User: The target is an HTH arsR-type domain-containing protein from Bacillales.

Target sequence: METKELTTLEEIKIYSDPYRLQILNVLNKMDRPATVKEVADKIGDVPAKVHYHMKKLERIGLVKIVSTKEINGIIAKYYEPFVGTVKIKRGADSDEPVIKELIRSETNKLLSELFDQNRDRFFKNMSQDGETTSMLTNTTLYMSEDEAREFFVELDKMLTPYKKKRGEGYDEYEFFASNVRTHRES

Starting binder: FELEIEISWSDGYITIDISLDDDDGGSVRFRIEFPPNSPEAGEILARLAALLRAIIDALLDRRERRRRR

Backbone model:
């Protein structure tokens, strides 16, 4: 798998836009390269707006033109998204407490949203009519930091065979797991 | 102190890996995965964009203050 690291503030600024992330999402769901018009139709917006954002993504290498075709006297450009992992890495020195606190606060907001969504879906679906299976486990584990990391690697391996739909007759289940250190021995 | 974010798209699936390591030994790691056409994906992606934008704005403001010294 190929990795593209965004290292400059301009690159990260271009990437950190909900509309441009939506464009990438649409391109990654399509089974072939797409024109600006095709993406705009999927989003439900005008081609001029999509074109503006597509050019920004192209500038930082997150989309590329892979072919062209003349359609009714106009050259149509077909785009593909970058295939792989987009990586952003940001450190902060020990004397940058405002940056550290901002990063921690924004990360906590994201985590809080995930927990709220999972909680709401669990209770909504647990209360639905019909034959269904709902399970919850809450336990205490004693492990080293290395064991805690390896545990989630092994858990991901266990989940992998179930992550893609294997045909008809397989219901969708939501799996949510967390592991947090509640007490550190000195 | 280091924040690392990785976002992968594959066959309509979205994987987001976030790692936050603190010099004082604390760490947070989480992975969020969405199947194709997940209705939840949009909101989480928007929140991630807001996180990144807040960090960028703070860094740009810090650069401006350092130029004034």

All structures and outcomes here are computed rather than measured, with each effect derived by comparing predicted interfaces.

The first candidate is Ala49Pro, in the binder's helix, where alanine rests against target Ser16, Asp17 and Pro18. How does it affect predicted affinity?

Model: Predicted affinity decreases, so the starting design remains the running best. Proline keeps those contacts and adds target Leu21, but it lacks the backbone NH that a helix needs for hydrogen bonding, and probably strains the fold.

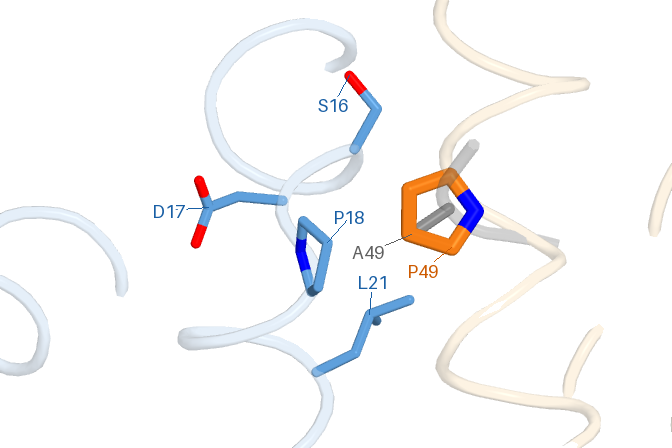
Ala49Pro beside target Ser16, Asp17, Pro18 and Leu21, with the old side chain gray, the new one orange and target residues blue. Only one of the repeated predictions is pictured each time, with dashes for its possible hydrogen bonds; the text follows the consensus of the predictions, so the two can differ.

User: At the binder's tip, Phe1 lies against target Ala92, Lys100 and Ile103 and makes a backbone hydrogen bond with Ala92. Does Phe1Trp reduce predicted affinity?

Model: No, the prediction stays about level, and the edit is set aside. Tryptophan also reaches target Arg90, Gly91 and Ile99, but extra aromatic bulk apparently earns little here.

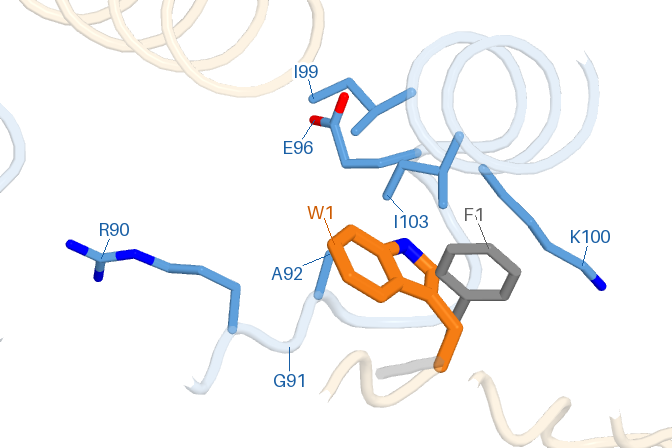
Phe1Trp among target Arg90, Gly91, Ala92, Ile99, Lys100 and Ile103.

User: Leu45, in the binder's helix, only grazes target Leu21. Does Leu45Ile cost any predicted binding?

Model: Yes, predicted binding is lost, so leucine stays. Isoleucine settles against target Leu21 and Asn25, yet its branch next to the backbone suits a helix less well, which may outweigh that contact.

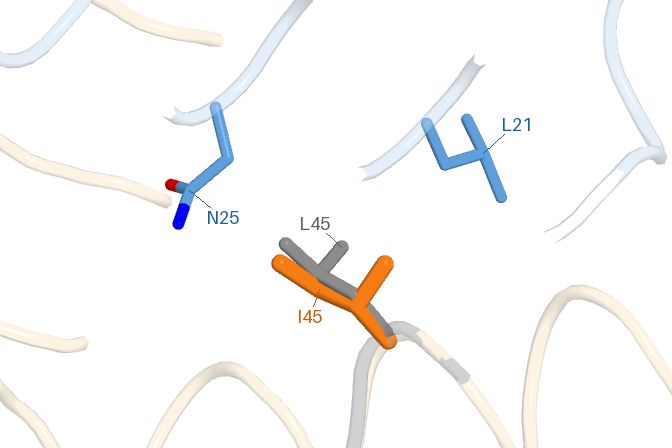
Leu45Ile beside target Leu21 and Asn25.

User: Asp24 is in a binder loop, with no lasting hold on the target. Is modelled binding impaired by Asp24Tyr?

Model: Yes, it is impaired in the model, and the edit is dropped. Tyrosine finds no stable partner either, so the contacts don't explain the decline. Aspartate may simply suit the turn better.

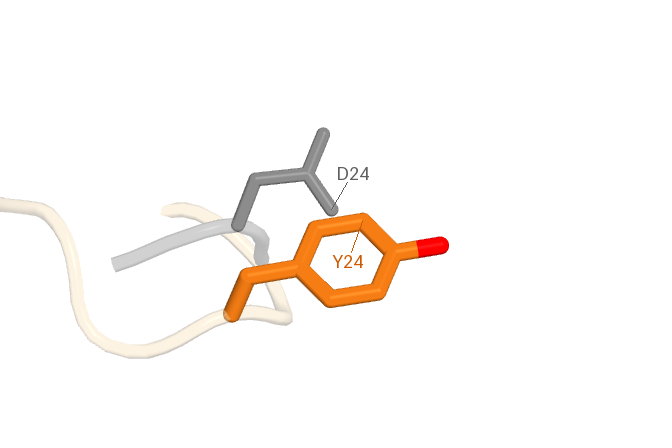
Asp24Tyr, with no target residue close enough to be drawn.

User: Glu40, in the binder's helix, forms a salt bridge with target Arg121. Evaluate the effect of Glu40Asp on predicted affinity.

Model: There is no discernible predicted effect, and Glu40 stays. The shorter aspartate still pairs with Arg121, suggesting that either acid can reach it.

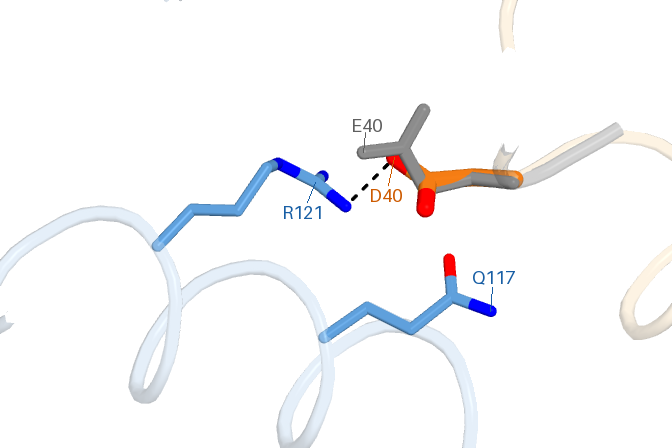
Glu40Asp near target Gln117 and Arg121.

User: Further along that helix, Asp57 has no consistent contact with the target. Does Asp57Ile lower predicted affinity?

Model: No, it raises predicted affinity, and this candidate becomes the running best. Isoleucine packs against target Leu102, so the likely benefit is a nonpolar side chain covering a nonpolar surface that aspartate left unused. Binder Trp9 also gains hydrogen bonds to target Tyr15 and Gly84.

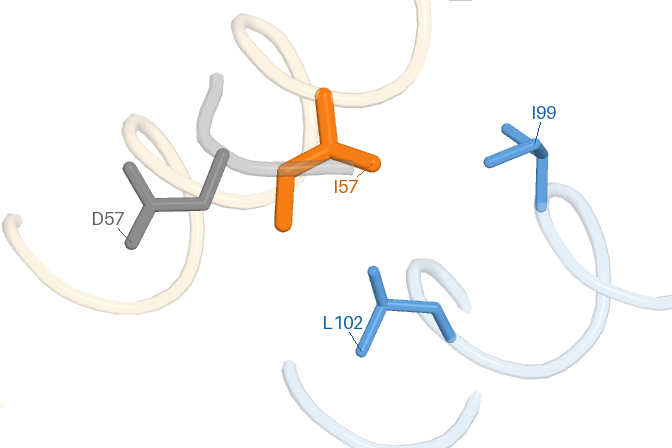
Asp57Ile beside target Ile99 and Leu102.

User: Ile5, in the binder's first strand, pairs through its backbone with target Ile88. Does Ile5Lys cost anything in predicted binding?

Model: Yes, the predicted loss is large, and the edit is rejected. The binder can no longer be placed reliably on the target, so there are no new contacts to interpret. Isoleucine probably faces a buried, nonpolar space, where a charge would disrupt the fold or the strand pairing.

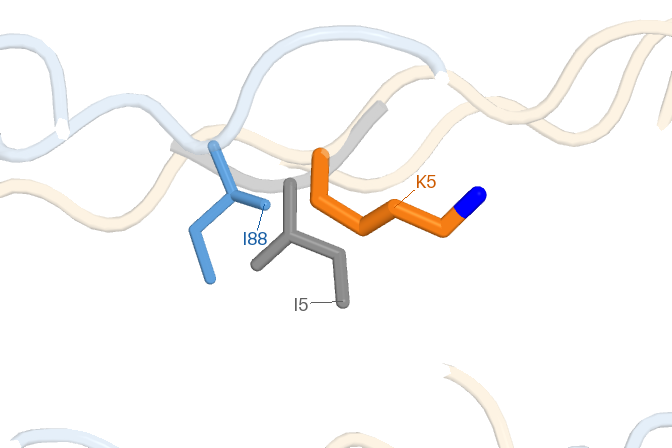
Ile5Lys beside target Ile88.

User: Arg29, in the binder's third strand, sits near another positive charge, target Arg149. Is predicted binding impaired by Arg29Ile?

Model: No, predicted binding is preserved, and the running best is unchanged. Isoleucine removes the like-charge pairing but only brushes Arg149. The repulsion may have been mild, since exposed arginines can bend apart.

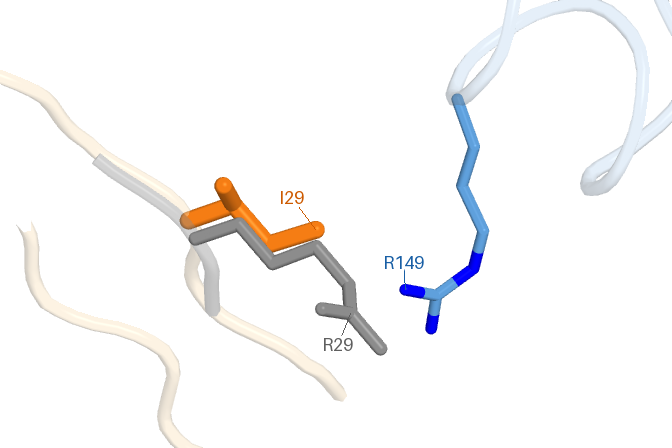
Arg29Ile near target Arg149.

User: Binder Ile7, in the first strand, touches target Tyr15 and shares a backbone hydrogen bond with target Val86. What does Ile7Met do to computed affinity?

Model: Computed affinity hardly moves, so Ile7 stays. Methionine retains both interactions, which suggests some freedom in the shape of the nonpolar side chain here.

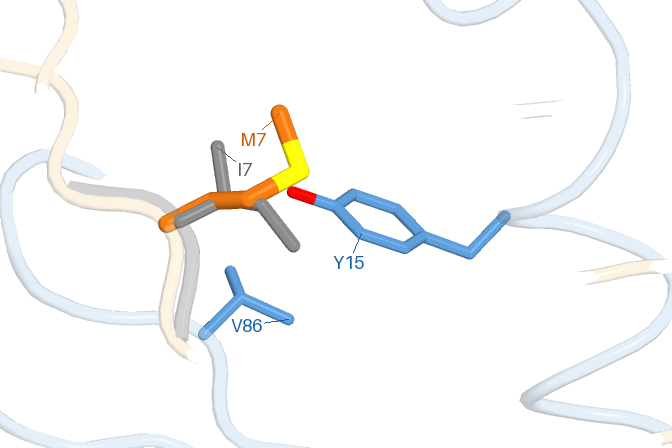
Ile7Met beside target Tyr15 and Val86.

User: Ile56, in the binder's helix, contacts target Leu9, Ile12 and Lys13. Does Ile56Leu reduce predicted affinity?

Model: No, predicted affinity rises, and the running best now carries Ile56Leu with Asp57Ile. Leucine lies against Ile12 and Lys13 without adding a partner, so the contacts alone don't account for the gain. It plausibly keeps this patch nonpolar while fitting the helix better.

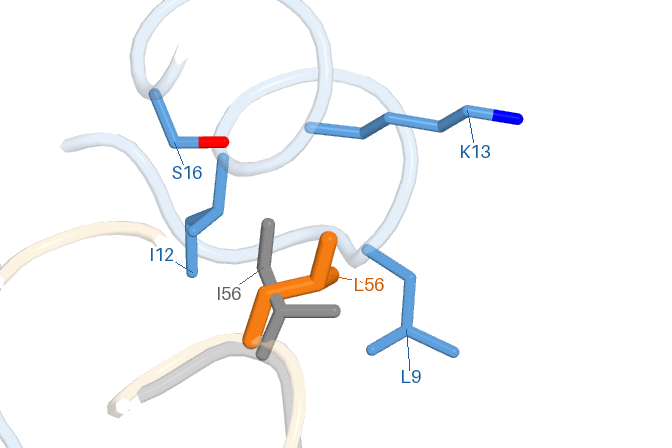
Ile56Leu among target Leu9, Ile12, Lys13 and Ser16.

User: With binder Leu56 now against target Ile12 and Lys13, does Leu56Asp cost any modelled binding?

Model: Yes, modelled binding falls, so leucine is kept. The binder shifts, and aspartate trades those partners for target Leu9 and a salt bridge with target Arg90. Binder Ser8, Trp9 and Ser10 lose hydrogen bonds to the target. The new ion pair apparently cannot replace the nonpolar packing that isoleucine and leucine provide.

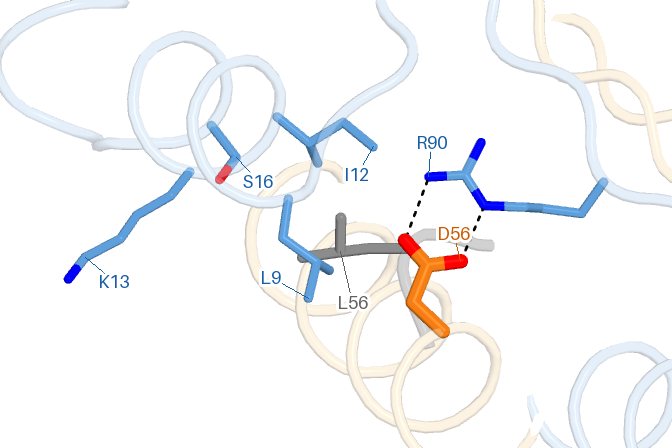
Leu56Asp with target Leu9, Ile12, Lys13, Ser16 and Arg90.

User: Pro36, in the loop before the binder's helix, makes no regular contact with the target. Is predicted binding impaired by Pro36Met?

Model: No, it is predicted to hold about level, and the edit isn't carried forward. Methionine reaches target Asn28 and Lys29, but hydrogen bonding around binder Ser8 and Trp9 rearranges, with some bonds lost. The gains and losses may cancel.

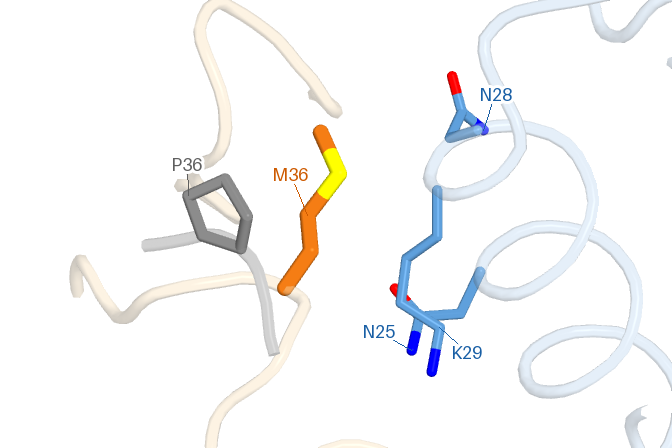
Pro36Met near target Asn25, Asn28 and Lys29, with the old binder laid onto the new pose.

User: Ser10 ends the binder's first strand, its backbone hydrogen bonded to target Asn28. How does Ser10Arg affect predicted affinity?

Model: No clear effect is predicted, so serine stays. Arginine keeps the backbone bond and leans on target Met1 and Val83. Neither side chain complements its charge, which may be why the added contact brings little.

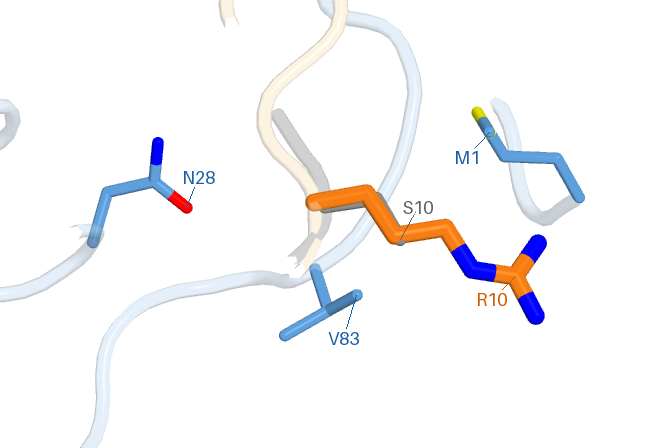
Ser10Arg beside target Met1, Asn28 and Val83.

User: Ala54, in the binder's helix, nestles against target Leu102 and Ile103. Does Ala54Gly reduce predicted affinity?

Model: Yes, it reduces predicted affinity, and alanine is retained. Glycine is left with only glancing contact with both residues. Removing the methyl group probably opens a gap and makes the helix floppier.

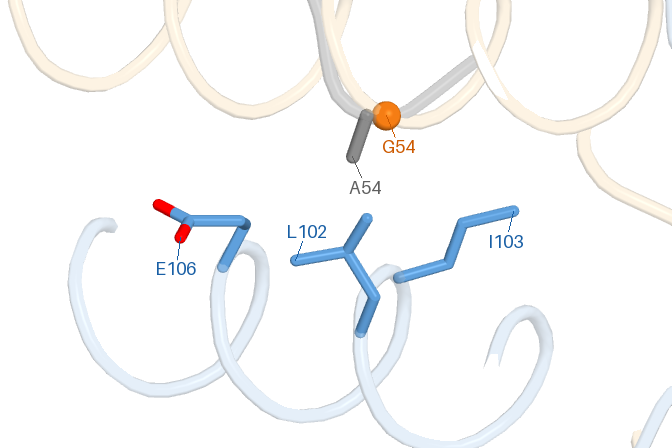
Ala54Gly opposite target Leu102, Ile103 and Glu106.

User: In the running best, binder Phe1 touches target Ser94, Lys100 and Ile103. Does Phe1Met cost anything in predicted binding?

Model: No, it gains predicted binding and joins the running best. Methionine packs against target Lys100, Ile103 and Arg104, while its backbone hydrogen bonds to target Asp93 and Asp95. Since tryptophan brought no gain earlier, a slim, flexible side chain may be what lets this end settle against the target's loop.

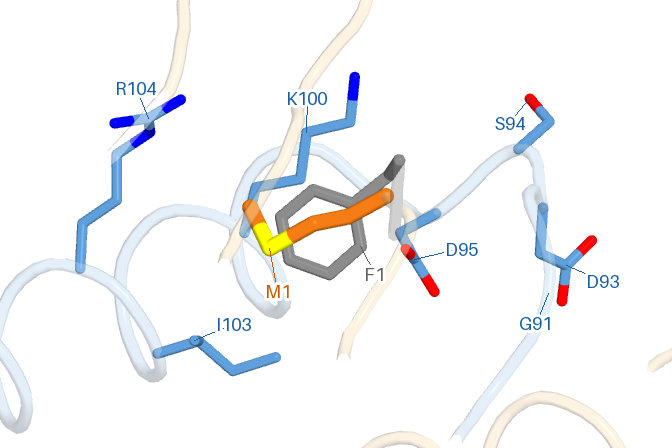
Phe1Met with target Asp93, Ser94, Asp95, Lys100, Ile103 and Arg104.

User: Glu2 begins the binder's first strand, against target Gly91 and Ala92. Is computed binding impaired by Glu2Asp?

Model: No, computed binding is preserved, and Glu2 stays. Aspartate hydrogen bonds to the backbone of Ala92, but binder Met1 loses its bond to target Asp95, perhaps an even trade.

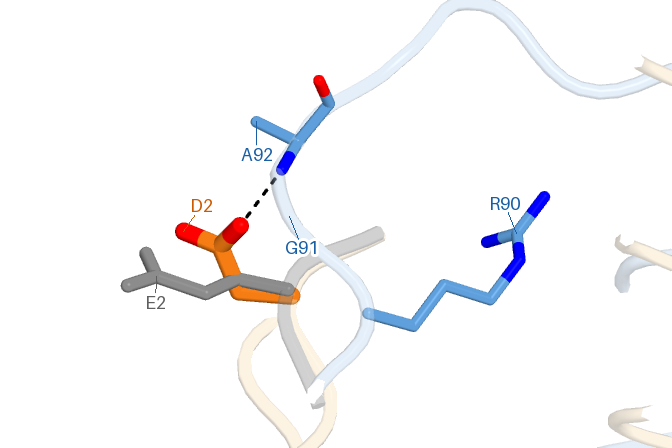
Glu2Asp beside target Arg90, Gly91 and Ala92.

User: Which design is best overall?

Model: The one carrying Phe1Met, Ile56Leu and Asp57Ile. Its predicted binding is far better than the starting design's, and its interface is modelled with confidence.

Final binder: MELEIEISWSDGYITIDISLDDDDGGSVRFRIEFPPNSPEAGEILARLAALLRAILIALLDRRERRRRR

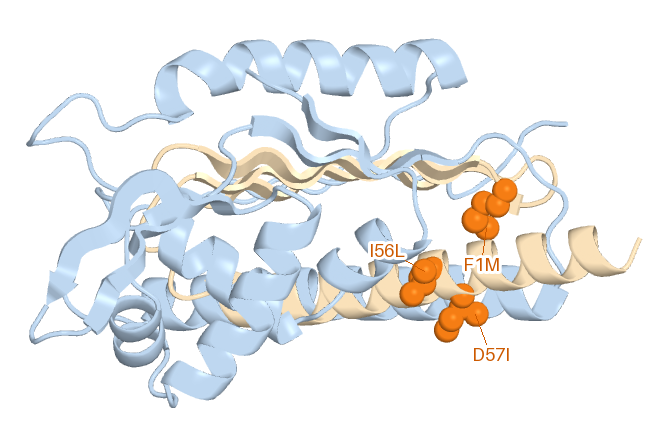
The whole final complex, with the target pale blue, the binder pale orange and the side chains that differ from the start as orange spheres.

User: What does this target want from a binder?

Model: The predictions favor a strand that pairs with the target's own, with binder Leu3, Ile5, Ile7 and Trp9 making backbone hydrogen bonds to target Arg90, Ile88, Val86 and Gly84. Along that strand they favor isoleucine over lysine at position 5 and accept isoleucine or methionine at 7. Just before it, methionine does better than phenylalanine at position 1.

On the binder's helix, they favor nonpolar side chains: leucine at 56 against target Ile12 and Lys13, isoleucine at 57 against target Leu102, and alanine at 54 against target Leu102 and Ile103. Either acid at binder position 40 pairs with target Arg121. Binder Phe30 and Ile32 cover target Leu110, Leu111 and Leu114, though no edit tests them.

The predictions argue against a charge at binder position 5 or 56, proline at 49, glycine at 54, isoleucine at 45 and tyrosine at 24. Reaching more target residues with Trp1, Arg10 or Met36 brings no predicted gain, so a close nonpolar fit and an undisturbed backbone appear to matter more than added contact.